# A nanobody interface on a DUF739 protein

The target was a DUF739 domain-containing protein from Veillonellaceae, possibly one domain of it: MPFTFDYRLLHCFIAKHFQSQAQFAQFLGISPQELKDRLDNEVPFTQREIDLTVCYATNKILTADQIVKLFFTHAVKKVDE

The starting binder was a nanobody (VHH): QVQLQESGGGLVQTGGSLRLSCKASGRTSSIKEMAWSRQAPGKQREFVASILKIGGKTYYSGSVKGRFTVSRDNAKETVYLQMNDLKPEDSAVYYCAALVVERRGGRYNPNYYWGRGTQVTVSS

In silico complex, binder last:
């Protein structure tokens, strides 16, 4: 994977709208382990998974700013304490 | 409530073709995506292909891209999976699935539902 993403905001989004990672995995049609692998930066989210979240996770289509915050926040390297 | 019925599975030789069908019935207006996944013995179920109801955008796993084609007939509430150039590693139970969005008691409720599956066996 060329980039590591910070999914802290996505974790909050899942808790708010789906109450659990298991429920979000079910919404995406993937297993809980597959979701864990994405959240742990082992495997990227697919375009399908992002598109489903954008269009159908809530009763509104997510904005570009929301998409970037949820899926494309680059992890900040710890270069010092 | 949505019911999904797969058909078209069977035995085919390597290099052959099969076409799977999945008919949706019930509250089909709530369907936003129809999808195919598969599960081989001893392996986890994996995503294969899907198509959005609005706009018709399609998605494929890397393992089937270029060989499989998903399409739909909205009038029949049916999605198809055309499988070409079949390989023994494509042998699996193929499941139809749908993303259904409903409101229950005023609450927004997106959820994913699965059919019973149809067996595809690709012989050497």
């Amino acid at each position: 994977m060329p980039f590591t993403f910070d999914y802290r905001l996505l974790h909050c989004f899942i808790a708010k709208h789906f109450q659990s990672q298991a429920q979000f995995a079910q919404f995406l049609g993937i297993s809980p382990q597959e979701l864990k692998d994405r959240l742990d930066n082992e495997v990227p989210f697919t375009q399908r998974e992002i598109d489903l979240t954008v269009c159908y996770a809530t009763n509104k289509i997510l904005t570009a700013d929301q998409i970037v915050k949820l899926f494309f926040t680059h992890a900040v390297k710890k270069v010092d304490e | 409530q949505v019911q999904l019925q797969e058909s078209g599975g069977g035995l085919v030789q390597t290099g052959g073709s099969l076409r799977l069908s999945c008919k949706a019935s019930g509250r089909t207006s709530s369907i936003k995506e129809m999808a195919w996944s598969r599960q081989a013995p001893g392996k986890q179920r994996e995503f294969v292909a899907s198509i959005l109801k609005i706009g018709g955008k399609t998605y494929y796993s890397g393992s089937v891209k270029g060989r499989f084609t998903v399409s739909r007939d909205n009038a029949k509430e049916t999605v198809y999976l055309q499988m070409n150039d079949l390989k023994p590693e494509d042998s699996a139970v193929y499941y139809c699935a749908a993303l259904v969005v409903e409101r229950r008691g005023g609450r927004y409720n997106p959820n994913y539902y699965w059919g019973r599956g149809t067996q595809v066996t690709v012989s050497s």

## The site

Residues are numbered sequentially along each chain, without an antibody numbering scheme. All structures and changes in binding described here were predictions, not measurements.

The site spanned helices and neighbouring loops of the target. Its hydrophobic part included Phe18, Phe27, Leu52 and Tyr56, contacted by the binder's Lys32 and Glu33 in CDR1 and Leu99, Val101 and Pro110 in CDR3. Its charged part held Arg48 and Asp51, which formed salt bridges with the binder's Glu33 and, in CDR2, Lys57. CDR3 also reached the target's Gln26, Gly29 and the stretch from Tyr56 to Asn59.

Each variant was made from the best design so far and compared with it, beginning with the starting nanobody.

## The hydrophobic patch and the charged helix

The first variant changed proline 110 to arginine and was expected to be a much weaker binder. The proline had rested against the target's Phe18 and Phe27, whereas the variant could not be placed on the target with confidence. A long, charged side chain probably suited this nonpolar spot poorly, and the loop also lost proline's backbone restraint.

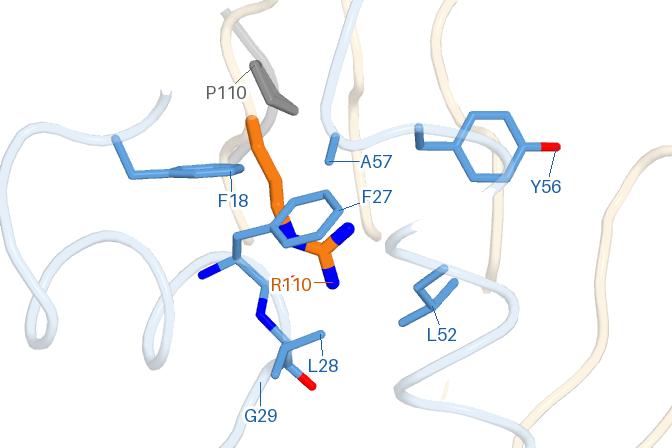
Proline 110 to arginine near Phe18 and Phe27, laid onto the earlier pose, with the old side chain gray, the new one orange and target residues blue. Throughout, dashed lines are the polar contacts of just the one model drawn; the discussion ignores those that don't recur across predictions.

Changing glutamate 33 to leucine together with asparagine 111 to aspartate gave what was expected to be a far weaker binder. Glu33 had paired with the target's Arg48 and touched its Leu52, while Asn111 had hydrogen-bonded to its Gln26. No reliable bound arrangement emerged, and this variant alone could not assign the loss to either edit.

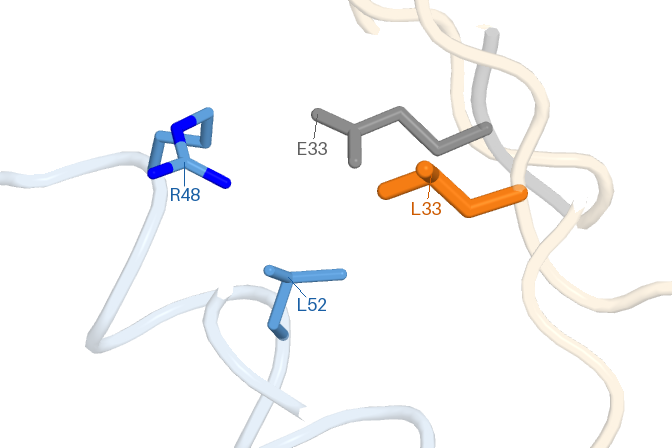
Glutamate 33 to leucine beside the target's Arg48 and Leu52.

With isoleucine 54 changed to valine, the nanobody was expected to be about as strong a binder as before. Neither side chain at this CDR2 position made steady contact with the target, so removing one carbon plausibly mattered little. Isoleucine stayed.

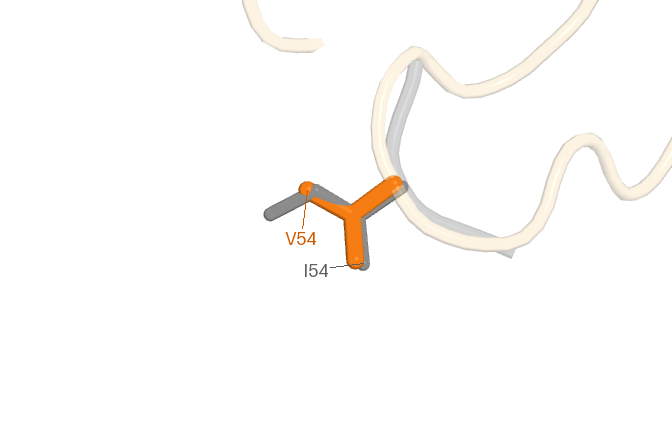
Isoleucine 54 to valine, with no target residue close enough to be drawn.

Glutamate 33 to leucine, made alone, was expected to yield a much weaker binder. Again the complex had no dependable model, so this edit was damaging without the one at 111. Leucine might have suited the target's Leu52, but it could not balance the charge of Arg48. The salt bridge was the likely loss.

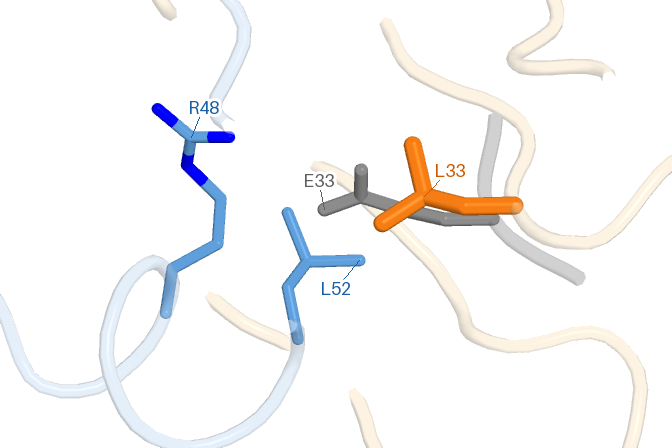
The single edit of glutamate 33 to leucine, with the target's Arg48 and Leu52.

A far weaker binder was also expected from changing leucine 99 to phenylalanine. The leucine had nestled against the target's Phe27 and Tyr56, and with the ring in its place the binding position became uncertain. Both side chains are hydrophobic, which suggested a problem of size or shape: a rigid ring may not have fitted where the branched chain had.

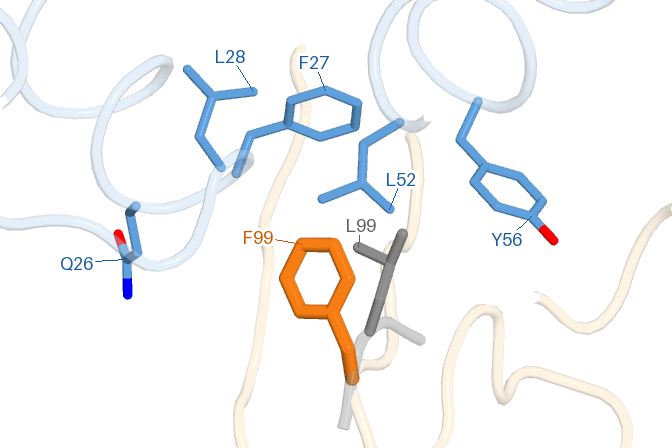
Leucine 99 to phenylalanine among the target's Phe27, Leu52 and Tyr56.

The next variant combined lysine 57 to proline with asparagine 111 to aspartate, and was expected to be a much weaker binder. The salt bridge to the target's Asp51 vanished, and Asp111 only grazed its Gln26, where asparagine had made a hydrogen bond. The nanobody also shifted. Its Leu52 met the target's Asp51 and Leu52, and Lys32 gained a backbone hydrogen bond to the target's Tyr56, but Leu99 and Tyr108 lost hold of that tyrosine. Either edit could have been responsible, since each removed a polar interaction.

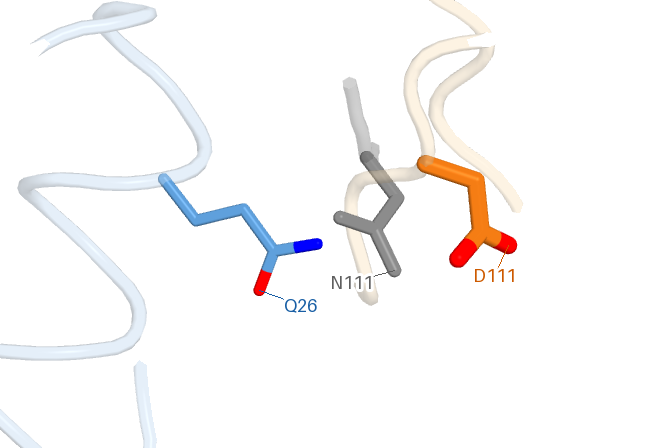
Asparagine 111 to aspartate beside the target's Gln26.

When proline 110 was changed to methionine, the result was expected to be a far weaker binder. Methionine kept the contacts with the target's Phe18 and Phe27 and added Ala57. Elsewhere, the binder's Tyr112 reached the target's Phe27 and Leu28, while Trp114 left Gly29. These contacts did not explain the drop. Because a nonpolar replacement fared badly, as the charged one had, proline's compact shape or stiffness seemed important.

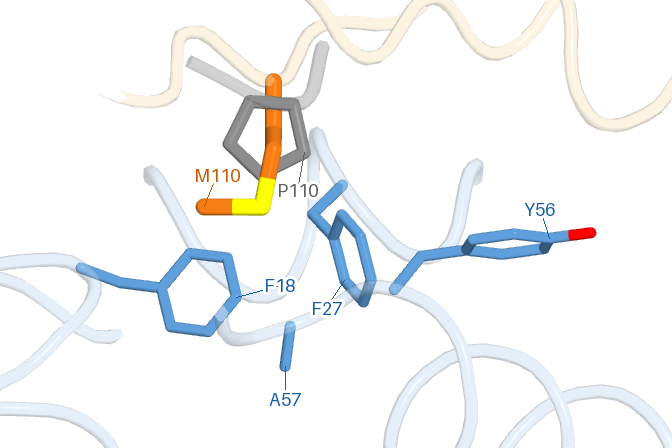
Proline 110 to methionine near the target's Phe18, Phe27 and Ala57.

Glutamate 33 to tryptophan produced a variant expected to be a much weaker binder. The contacts with the target's Arg48 and Leu52 gave way to a complex that could not be modelled reliably. Tryptophan can stack against arginine, but it is bulky and, like leucine, uncharged. Both replacements pointed to a need for the acid.

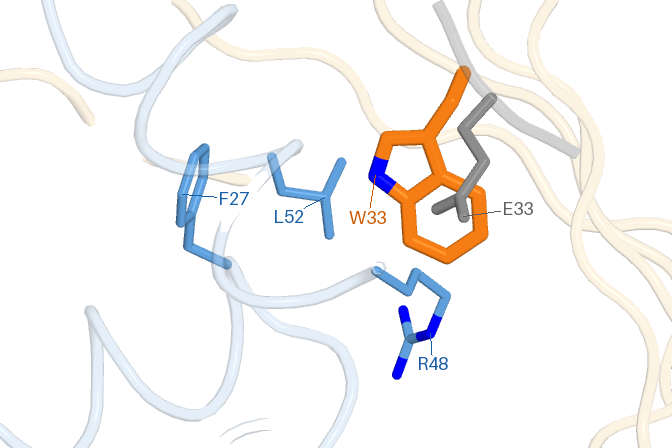
Glutamate 33 to tryptophan near the target's Phe27, Arg48 and Leu52.

The variant with lysine 32 changed to isoleucine was expected to be a far weaker binder. Both side chains lay against the target's Tyr56. The binder's Arg103 gained contact with the target's Asn59, while Leu99 lost Tyr56 and Trp114 lost Gly29. These small changes left the size of the effect unexplained, although a branched side chain may have fitted the ring less well than flexible lysine.

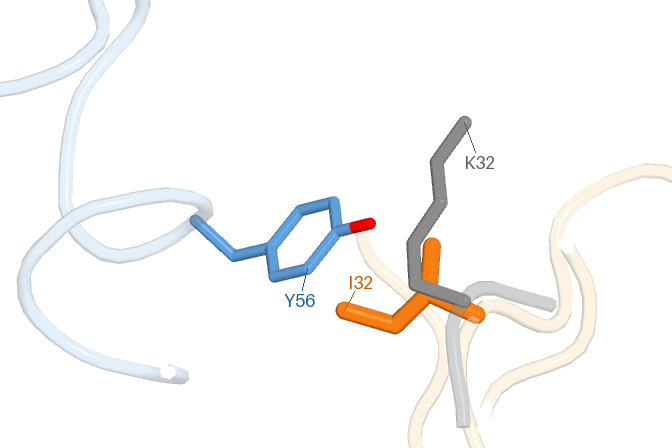
Lysine 32 to isoleucine against the target's Tyr56.

## CDR3 between His17 and Thr58

Changing tyrosine 108 to arginine was expected to make a stronger binder, and this variant became the best design so far. Tyrosine had lain along target residues 56 to 59, hydrogen-bonding to the backbone of Tyr56 and Thr58. Arginine instead contacted Phe18, Ala57 and Thr58 and bonded to the backbone of the latter two, while its own backbone bonded to that of the target's His17.

The binder's Lys32 and Ile54 also gained backbone hydrogen bonds to the target's Tyr56, and Ile54 now leaned on that residue. In exchange, Leu99 lost Tyr56, Trp114 lost Gly29, and Asn111 lost its bond to Gln26. The gain may have come from CDR3 settling where it could link two parts of the target.

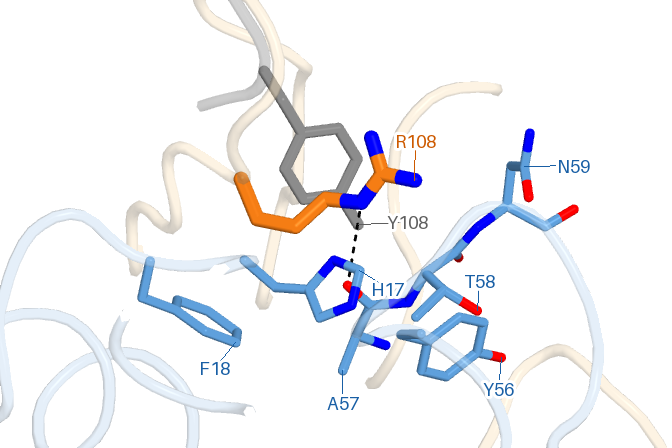
Tyrosine 108 to arginine near the target's His17, Phe18, Ala57 and Thr58, with the old binder laid onto the new pose.

Arginine 108 to histidine, paired with asparagine 109 to valine, gave a variant expected to be a weaker binder. Histidine reproduced the arginine's contacts, and valine, like asparagine, only brushed the target's Gln23. The contacts therefore offered no explanation, and neither edit could be singled out.

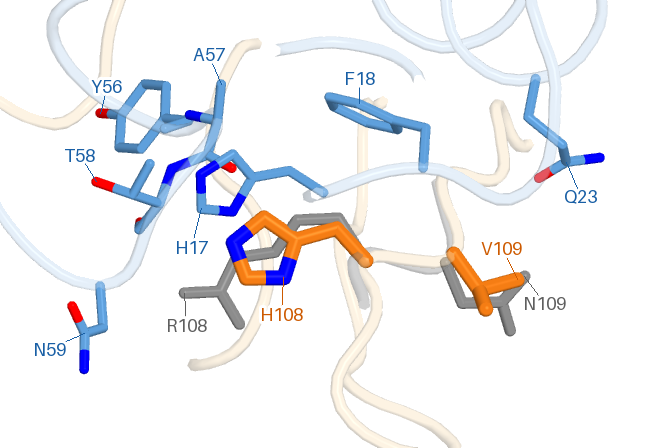
Arginine 108 to histidine and asparagine 109 to valine, with the target's His17, Phe18, Gln23, Ala57 and Thr58.

After glycine 106 was changed to leucine, the variant was expected to be a binder of similar strength. Glycine had been at the margin of the target's Lys16, and leucine merely skimmed Lys16 and His17. The added side chain probably buried too little surface to matter, and glycine was retained.

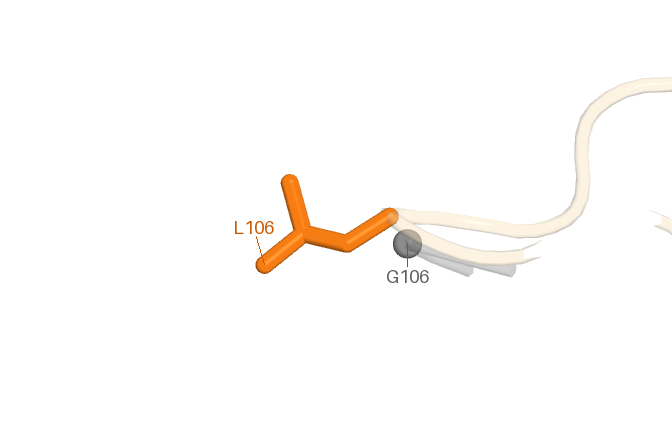
Glycine 106 to leucine, with no target residue near enough to be shown.

## Around Gln26, Phe27 and Tyr56

Tyrosine 112 to tryptophan gave a variant that was expected to be a stronger binder. Tyrosine had touched the target's Gly29 and hydrogen-bonded to Arg48. Tryptophan gave up that bond, but lay across both Gln26 and Gly29 and bonded to the backbone of Gln26. Glycine leaves the backbone exposed, which plausibly suited a broad, flat ring carrying a hydrogen-bond donor. Trp112 joined Arg108 in the best design so far.

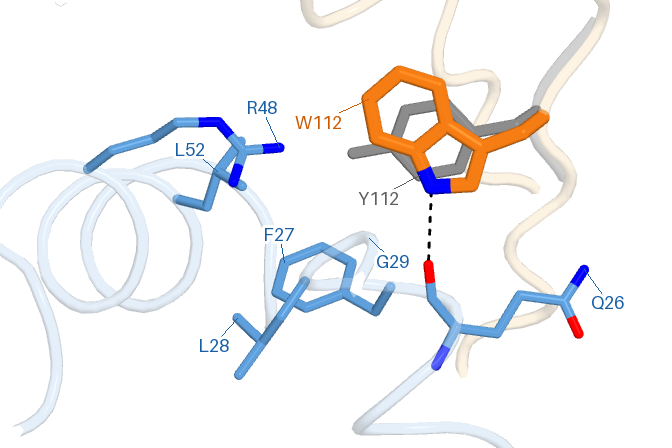
Tyrosine 112 to tryptophan near the target's Gln26, Gly29 and Arg48.

With valine 101 changed to leucine, the nanobody was expected to be neither a stronger nor a weaker binder. Valine had by now been touching the target's Phe27, and leucine reached Tyr56 as well. The binder's Arg107 and Arg108 gained hydrogen bonds to the backbone of the target's Lys16 and Tyr56, respectively. The extra contacts brought no evident advantage, so valine stayed.

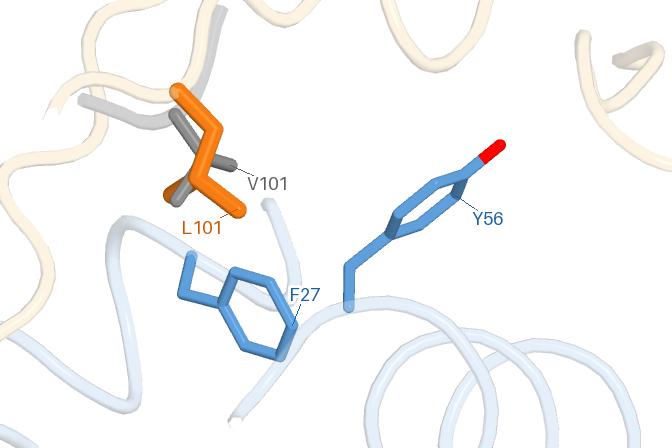
Valine 101 to leucine beside the target's Phe27 and Tyr56.

A variant carrying both glutamate 33 to leucine and arginine 108 to phenylalanine was expected to be a much weaker binder. Glu33 had paired with the target's Arg48, and Arg108 had linked His17 and Phe18 with Ala57 and Thr58, but the variant had no trustworthy placement. Leucine 33 alone had done the same earlier, so little could be learned about phenylalanine at 108.

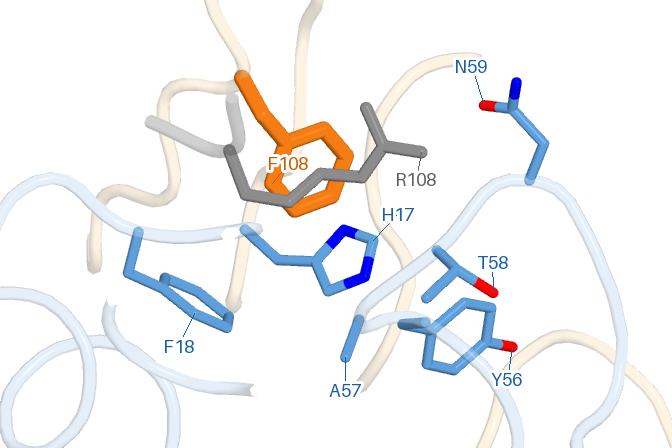
Arginine 108 to phenylalanine, laid onto the earlier pose, near the target's His17, Phe18, Ala57 and Thr58.

## The stretch from Ala15 to Phe27

Changing arginine 107 to phenylalanine along with arginine 108 to threonine was expected to give a stronger binder, and both edits entered the best design so far. Arg107 had hydrogen-bonded to the backbone of the target's Ala15 and lain along His17, Phe18 and Gln19. Phenylalanine lost the bond but covered Lys16 through Gln19. Thr108 kept the backbone pairing with His17 and the contacts with Phe18 and Ala57, including the bond to Ala57, while letting go of Thr58. The binder's Lys32 lost its bond to the target's Tyr56.

Nonpolar coverage may have helped, as may shedding positive charge near the target's Lys16, but the two edits could not be credited separately.

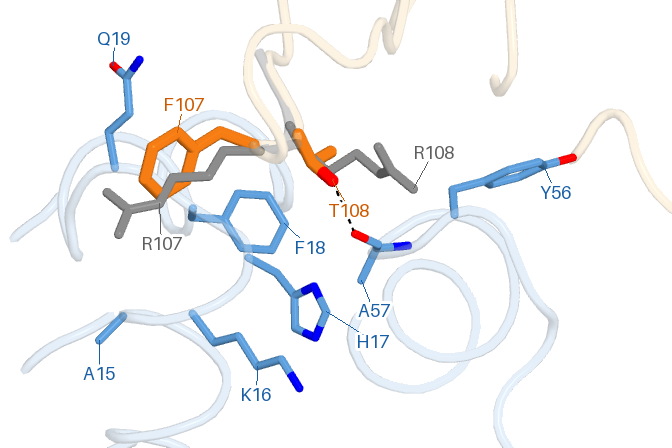
Arginine 107 to phenylalanine and arginine 108 to threonine, with the target's Ala15 to Gln19 and Ala57.

Phenylalanine 107 to leucine left a variant expected to be a comparable binder. Leucine still covered the target's His17, Phe18 and Gln19 but missed Lys16, and the binder's Arg103 gained a hydrogen bond to the backbone of the target's Ala57. An aromatic ring thus seemed unnecessary here, although phenylalanine was kept.

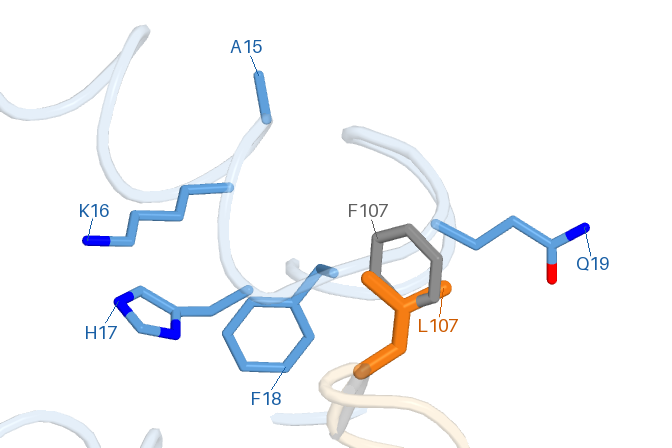
Phenylalanine 107 to leucine along the target's Lys16, His17, Phe18 and Gln19.

A weaker binder was expected when proline 110 was changed to isoleucine. Proline now sat against the target's Gln23, Gln26 and Phe27, with a backbone hydrogen bond to Gln26. Isoleucine kept these interactions except that it traded Gln23 for Phe18. The binder's Lys32 and Arg103 gained hydrogen bonds around the target's Tyr56 and Ala57, but Phe107 came away from His17, Phe18 and Gln19. As with the earlier replacements, losing proline may have disturbed the shape of the loop.

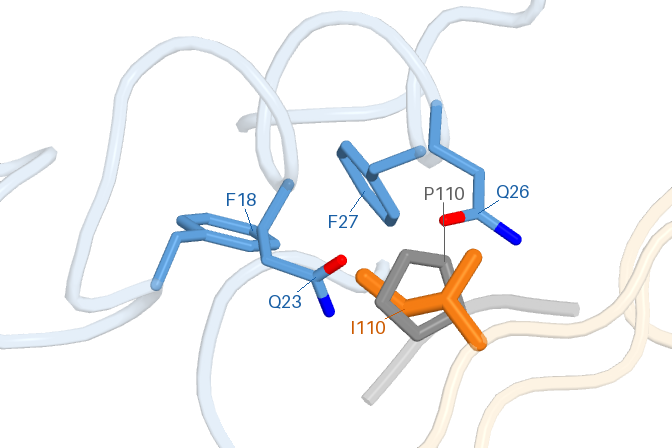
Proline 110 to isoleucine among the target's Phe18, Gln23, Gln26 and Phe27.

The variant with asparagine 109 changed to serine was expected to be an essentially unchanged binder. Asparagine had made only glancing contact with the target's Gln19 and Gln23, and serine only with Gln23. Either small polar residue seemed adequate at this edge, and asparagine remained.

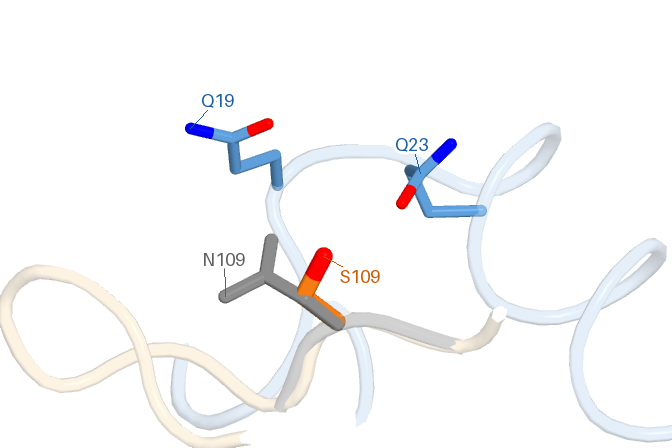
Asparagine 109 to serine near the target's Gln19 and Gln23.

## The whole interface

The best design overall carried arginine 107 to phenylalanine, tyrosine 108 to threonine and tyrosine 112 to tryptophan, all in CDR3. It was expected to be a much stronger binder than the starting nanobody, and its interface was modelled with confidence.

Its sequence was: QVQLQESGGGLVQTGGSLRLSCKASGRTSSIKEMAWSRQAPGKQREFVASILKIGGKTYYSGSVKGRFTVSRDNAKETVYLQMNDLKPEDSAVYYCAALVVERRGGFTNPNWYWGRGTQVTVSS

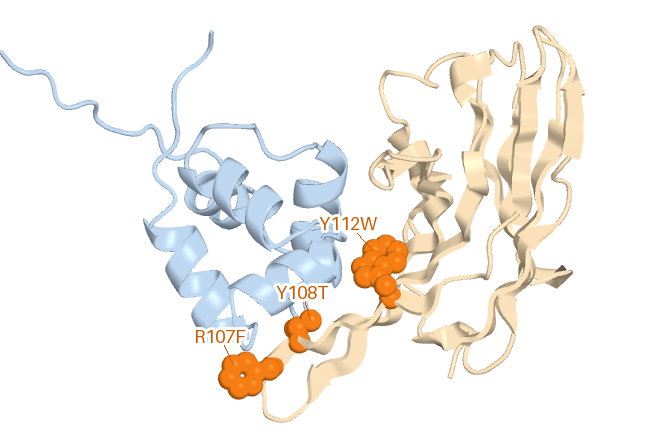
The whole final complex, with the target pale blue, the binder pale orange and the side chains that differ from the start as orange spheres.

On the charged helix, the predictions favored an acid at binder position 33, facing the target's Arg48. Lys57 and Tyr59 held the target's Asp51, though neither was tested alone. Around the target's Phe27 and Tyr56, fit appeared to matter more than added hydrophobicity: lysine was favored at binder position 32, leucine at 99 and proline at 110, with valine or leucine at 101.

At the edges, the predictions favored tryptophan at 112, over the target's Gln26 and Gly29. They also favored phenylalanine or leucine at 107, along the target's His17 to Gln19, in combination with threonine at 108, which linked the backbones of the target's His17 and Ala57. The edits tried singly at 54, 106 and 109 made little difference.

The edits to avoid, according to the predictions, were removing the acid at 33, putting isoleucine at 32 or phenylalanine at 99, and replacing the proline at 110, even with a side chain that preserved its contacts.